# Redesigning a nanobody against a Streptomyces IclR family regulator

The target is an IclR family transcriptional regulator domain-containing protein from an unclassified Streptomyces.

Target sequence: MGSRMFRLGLGWQPLPGTLALARGPVRELSRATGATVGIFVLREGRTLTAGTVPGELDAVTPMRAGMTFPWTTAAGKILVAGAPDSLPLDPPSRAWAREAARIRETGFALDRQEVMDGVCCVAVPLRGRGGAVVAALGALVDPDRPLPSLAASVVRTGKVISAAMQRRPGS

Starting nanobody, numbered sequentially along the chain: EVQLVESGGGQVETGGSLRLSCQASGSLSSFAIVAWFRQRPGKEREFVATIDIDDGIATYGSSVKGRFTISRDNAKSTVYLQMNSLKPEDTAVYYCYAIGYYLESWGQGTQVTVSS

Here is the predicted structure of the unmutated complex.
Amino acid sequence: MGSRMFRLGLGWQPLPGTLALARGPVRELSRATGATVGIFVLREGRTLTAGTVPGELDAVTPMRAGMTFPWTTAAGKILVAGAPDSLPLDPPSRAWAREAARIRETGFALDRQEVMDGVCCVAVPLRGRGGAVVAALGALVDPDRPLPSLAASVVRTGKVISAAMQRRPGS
Amino acid sequence: EVQLVESGGGQVETGGSLRLSCQASGSLSSFAIVAWFRQRPGKEREFVATIDIDDGIATYGSSVKGRFTISRDNAKSTVYLQMNSLKPEDTAVYYCYAIGYYLESWGQGTQVTVSS
Repeated sequence: MGSRMFRLGLGWQPLPGTLALARGPVRELSRATGATVGIFVLREGRTLTAGTVPGELDAVTPMRAGMTFPWTTAAGKILVAGAPDSLPLDPPSRAWAREAARIRETGFALDRQEVMDGVCCVAVPLRGRGGAVVAALGALVDPDRPLPSLAASVVRTGKVISAAMQRRPGS
Repeated sequence: EVQLVESGGGQVETGGSLRLSCQASGSLSSFAIVAWFRQRPGKEREFVATIDIDDGIATYGSSVKGRFTISRDNAKSTVYLQMNSLKPEDTAVYYCYAIGYYLESWGQGTQVTVSS
């Protein structure tokens, strides 16, 4: 057993604690919006689904913990922008550097069918103590959904979870 | 704090056009999305149109698609709503809304009245 957990923006302790703190808010977000909602981390250069609550899209596009996606998903972009040394982007493209700076400025990423037809995603950071991005909160809906109200709900939920993570000591 | 100020509302006859403006007191780059909502008399506020500030891609509510166009001018920190082929049911207070993770703002609204 020589495998080492690489840096995911979460240490061993914060990920289980993050999922526990997130469970209630994530279920409420999914119930209120109908979105599939997930908590995502970066692992081995890919977006890893740490946990989900199924929404309306789940019948067509199931999402489950353990599934991985390219880092260029909305959630992956949040994670990479928050921890630029997490991927060996050497040298980073000028296009990505500009996009990452805007994501850090807005705290927000969108994916309009860039990874999967029929799926749009809104993602925001989940921040631990010191403001470090430890995970991403993502909500997945069909392309016909008006994004501004979804975005407002996702931002509000992300702030609730982050505030809880910042107040609670790791266990 | 970024304030949003709508302008360009007024009274117009059926079939006419108006252009609404939403000017931000700071840079639009602090927002991910800007949108227009409206509240018709006796109705709940409803979605009209939205624009992604980064790439300019827009989407529309079904009742206005093909008649309204949202656009932005980042240099002027302004988002526009061009409203064509106006109908009496377009009579409403139109609100500008902008959101990013760190900033969320509503304008105070501008009245549009479409007479028959």

All structures and binding effects described here come from computational prediction, not laboratory measurement.

## D55F/Y97I

Benchmarked against the starting design, our first template, D55F/Y97I ranks far lower for predicted binding. In the template, D55 in CDR2 has no consistent partner, while Y97 in CDR3 rests against the target's P148. The candidate cannot be placed reliably on the target. Losing an aromatic ring beside the proline may hurt, but so may the new phenylalanine.

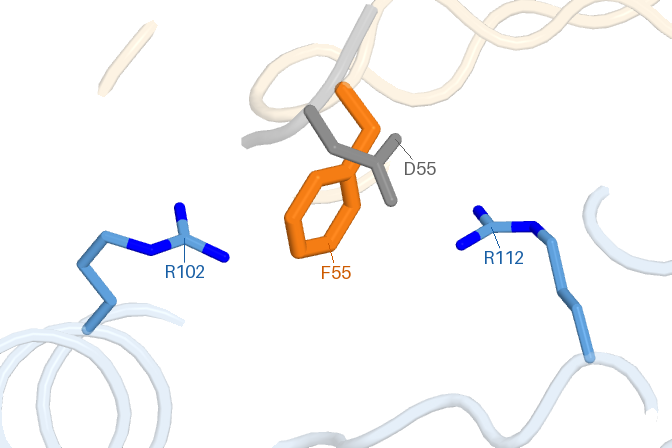
D55F near target R102 and R112, with the old side chain in gray, the new one in orange and target residues in blue. Each close-up shows one of several predicted models, with close polar atoms joined by dashes; the text goes by what most predictions agree on, which may be fewer bonds.

## A35R

Judged against the template, A35R confers sharply diminished binding in the model. The small CDR1 alanine sits against target P148, and with arginine there, no dependable complex emerges. A long, charged side chain probably cannot fit this close, nonpolar contact.

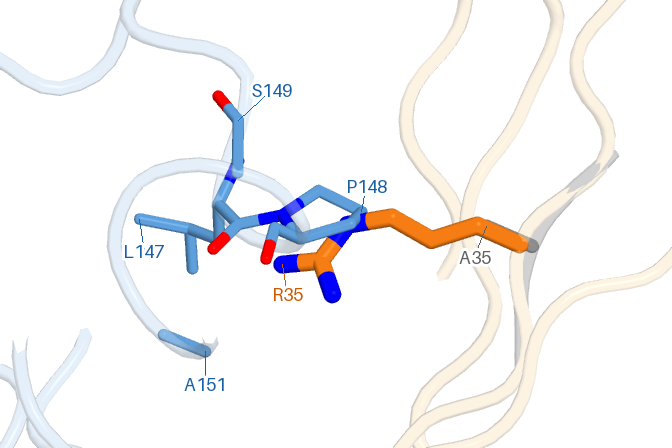
A35R laid onto the earlier design's pose, beside target L147, P148, S149 and A151.

## I33L

Under I33L, interaction with the target is predicted to be favoured. The CDR1 isoleucine touches target F108, L110 and P148. Leucine keeps the last two and trades F108 for L147. The two side chains are equally large, so moving the branch point away from the backbone probably suits the shape of this hydrophobic patch. This candidate becomes the template.

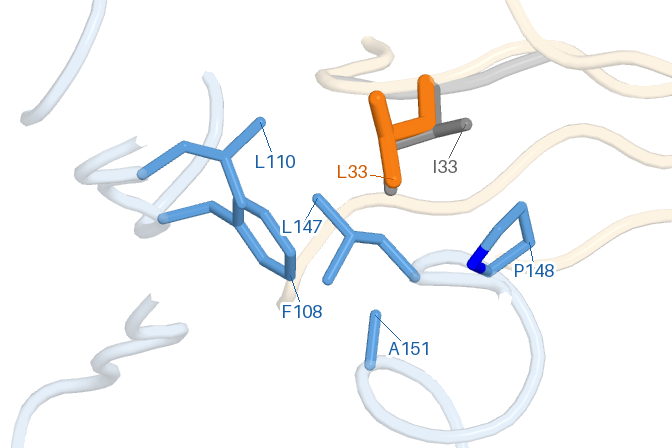
I33L among target F108, L110, L147, P148 and A151.

## I57R/G100S

The predicted effect of I57R/G100S on binding is positive. In CDR3, G100 only grazes target T106 and V155, whereas serine settles against T106. In CDR2, R57 lies against target R112 as isoleucine did, despite bringing like charges together. The binder's L33 also picks up F108. The closer fit may explain the gain, though neither substitution is tested alone. Both enter the template.

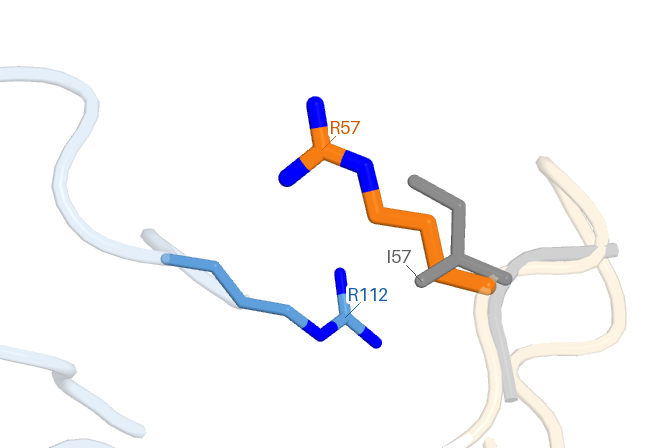
I57R beside target R112.

## S29R

After S29R, the binder likely binds about as before. In the current template, this CDR1 serine only brushes target E105 and T106. Arginine lies along target R102 and makes a hydrogen bond to it involving the backbone, but charge repulsion may offset that benefit. The template keeps serine.

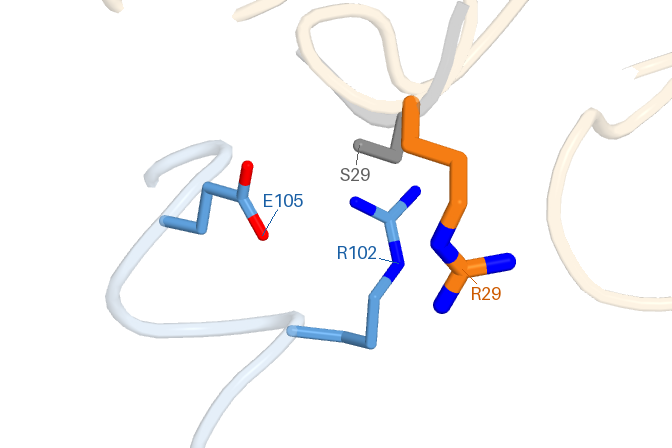
S29R near target R102 and E105.

## S29H/S100M

Within the binder, S29H/S100M greatly decreases predicted affinity. It replaces two serines, one skimming target E105 and T106 and the other resting on T106, and leaves the binding pose uncertain. Since position 29 accepts arginine, crowding by methionine at 100 is the likelier cause, although histidine is not cleared.

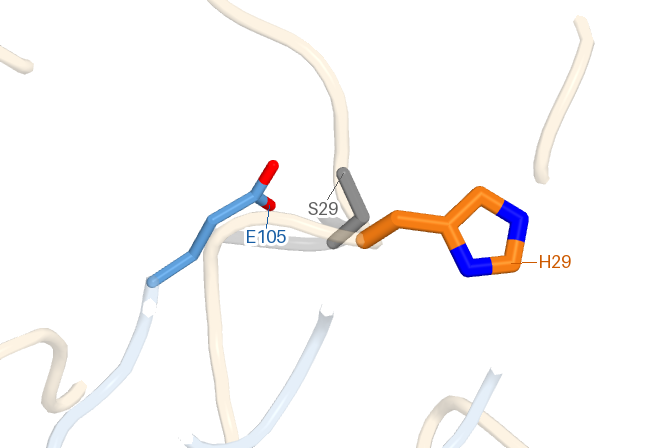
S29H near target E105.

## Y102E

Compared with the template, Y102E ranks about equally for predicted binding. The CDR3 tyrosine lies across target E105, T106 and G107 and hydrogen-bonds to R127. Glutamate gives all this up for a glancing contact with K159. The contacts do not explain why that costs so little, but the ring appears dispensable. The template is unchanged.

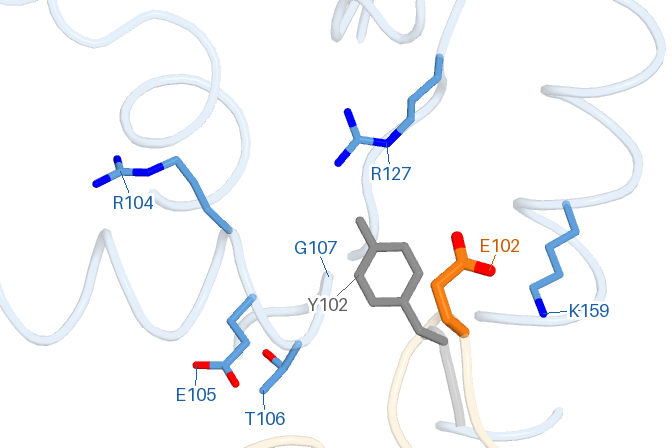
Y102E amid target R104, E105, T106, G107, R127 and K159.

## D52P/Y97L

Against the template, D52P/Y97L confers diminished binding in the model. D52 in CDR2 forms a salt bridge with target R112, while the uncharged proline touches L110 instead. L97 hardly reaches P148, which tyrosine contacted well.

Other binder residues adjust: R57 gains a backbone hydrogen bond with R112, I99 exchanges A151 for P148, and L33 loses F108. The decline could stem from the missing bridge, the missing ring or proline's backbone constraint, and the pair is dropped.

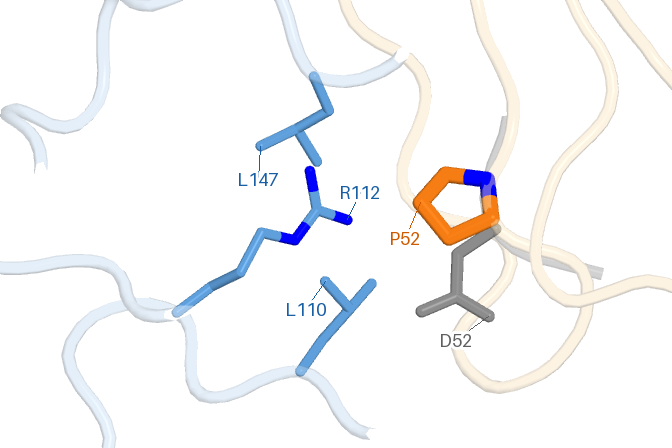
D52P near target L110, R112 and L147.

## L33Y/Y102L

With L33Y/Y102L, interaction is predicted to be strongly disfavoured. L33 nestles among target F108, L110, L147 and P148, and Y102 covers E105 through G107, but the candidate finds no trustworthy pose. Because position 102 tolerates glutamate, suspicion falls on tyrosine being too bulky at 33.

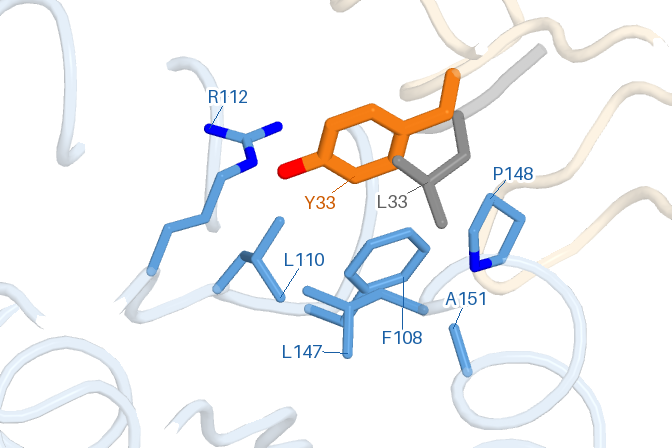
L33Y among target F108, L110, R112, L147, P148 and A151.

## D54N/D55T

The computed effect of D54N/D55T on binding is roughly neutral. In CDR2, N54 replaces a salt bridge to target R102 with a hydrogen bond. D55, which in this template bridges to target R112, becomes a threonine with no regular partner, and the binder's D52 loses its own bridge to R112 as well. These charge pairs seem to add little, perhaps because water competes for them. Neither substitution is kept.

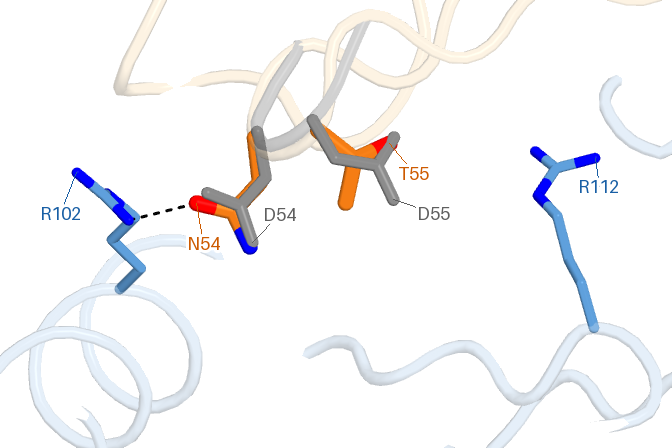
D54N/D55T near target R102 and R112.

## A32T/L33Q

After A32T/L33Q, the binder likely binds far more loosely. Both original CDR1 residues touch target F108, and L33 also meets L110, L147 and P148. The model cannot settle on a pose for the candidate. Burying polar groups against this greasy surface is a plausible cause, though the blame cannot be divided between the two.

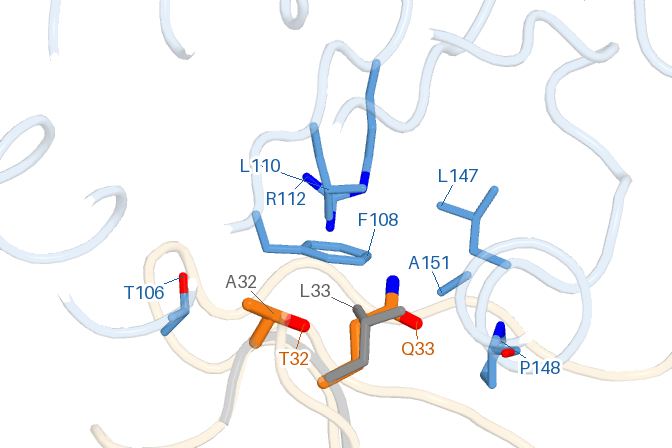
A32T/L33Q laid onto the earlier design's pose, near target T106, F108, L110, L147 and P148.

## S29R/R57G

The S29R/R57G change leaves predicted affinity essentially unaltered. R29 again swaps serine's faint contacts for a backbone hydrogen bond and a like-charge encounter with target R102. G57 sheds most of the contact with target R112, along with the repulsion. As S29R alone is neutral, arginine at 57 looks unnecessary. The template stays.

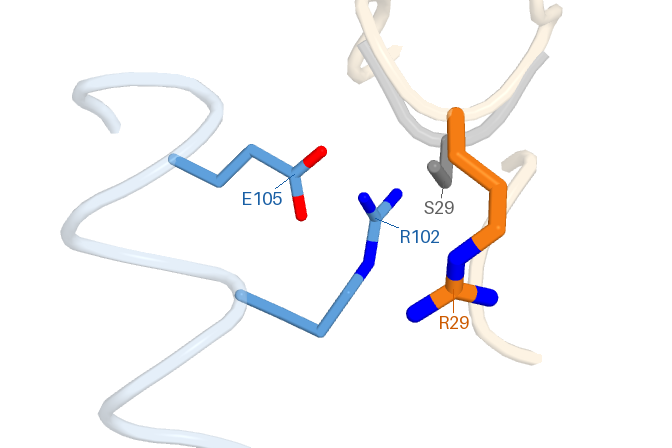
S29R beside target R102 and E105.

## T50W/D54Q

Benchmarked against the template, T50W/D54Q ranks about the same for predicted binding. T50 in CDR2 touches only target P148, while tryptophan also reaches L110, R112 and L147. Q54 gives up the salt bridge to target R102 but lies against it and E99. The binder's L33 loses L147, so tryptophan may partly be taking over surface that was already covered. The pair is not adopted.

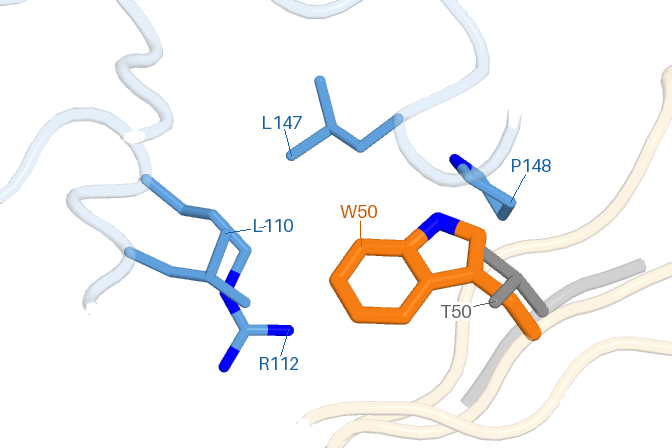
T50W against target L110, R112, L147 and P148.

## A32V/D54Y

Relative to the template, A32V/D54Y confers improved binding in the model. Alanine touches only target F108, whereas valine adds T106 and L110. Y54 lies against target R102 without the salt bridge, a sensible arrangement since aromatic rings pair well with arginine. In CDR3, I99 gains F108 and Y102 loses its hydrogen bond to R127. Fuller hydrophobic coverage may drive the gain, but the substitutions are not separated. This candidate becomes the template.

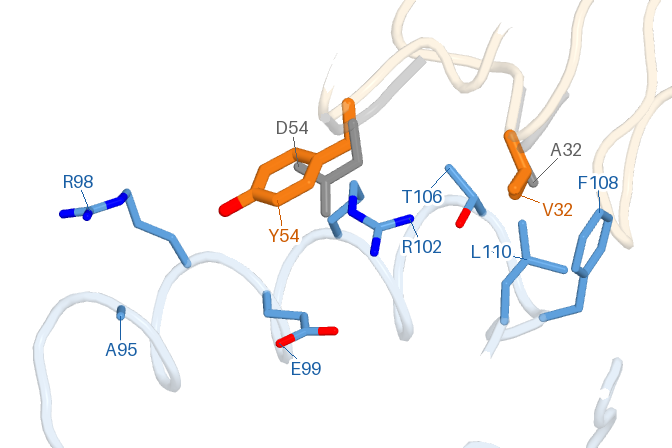
A32V/D54Y with target E99, R102, T106, F108 and L110.

## Y54G/R57T

Under Y54G/R57T, interaction is predicted to be largely unaffected. G54 retains only a trace of tyrosine's contact with target R102. T57 stays against target R112, replacing the like-charge pairing with a hydrogen bond. A loss and a gain may cancel, or both positions may simply be permissive, as their other variants suggest. The template stands.

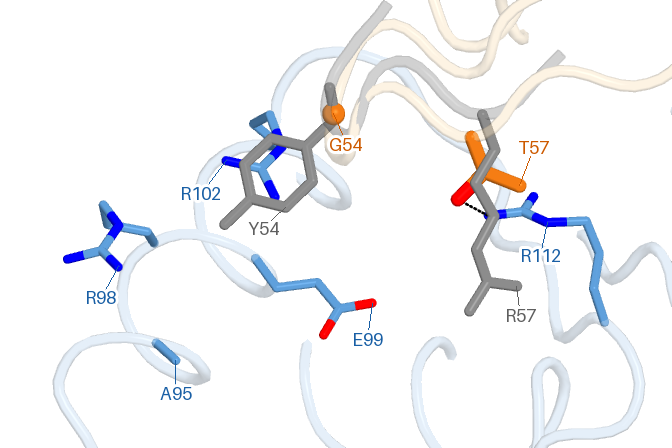
Y54G/R57T near target A95, R98, E99, R102 and R112.

## The resulting design

The best design carries A32V/L33 substitution I33L/D54Y/I57R/G100S. It has a confidently modelled interface and ranks far above the starting nanobody for predicted binding.

Final sequence: EVQLVESGGGQVETGGSLRLSCQASGSLSSFVLVAWFRQRPGKEREFVATIDIYDGRATYGSSVKGRFTISRDNAKSTVYLQMNSLKPEDTAVYYCYAISYYLESWGQGTQVTVSS

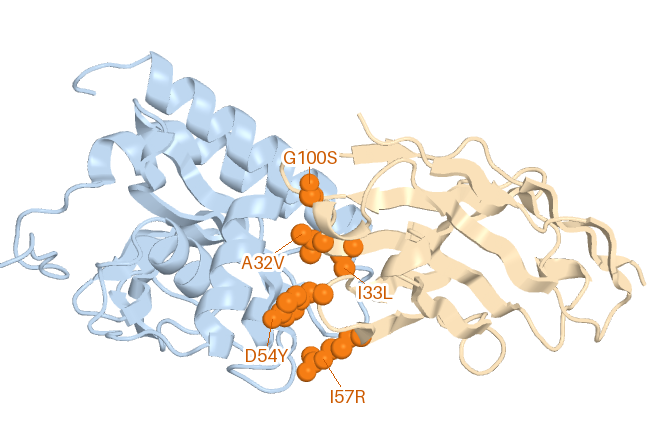
The whole final complex, with the target in pale blue, the binder in pale orange and side chains that differ from the start as orange spheres.

## What this target wants from a binder

The predictions favour a snug, nonpolar fit over target F108, L110, L147 and P148. That means leucine at binder position 33, the only improvement isolated, and probably valine at 32. Around P148, they favour keeping A35 small and Y97 aromatic, although Y97 is only replaced in pairs. The binder's F37 and F47 also contact P148, while I99 covers F108, A151 and A152. Y101 spans target G107, V124, P125, V155 and K159 and shares a backbone hydrogen bond with T106. These four binder residues are never varied, so their importance is inferred from contacts alone.

Position 100 appears to want a small side chain such as serine against target T106. Binder positions 29, 50, 54, 55, 57 and 102 each tolerate at least one replacement, and salt bridges to target R102 and R112 appear optional.

The predictions argue most clearly against arginine at 35. On evidence from paired substitutions, they also discourage bulky or polar residues at 33, threonine at 32, methionine at 100, proline at 52, phenylalanine at 55 and aliphatic replacements for Y97.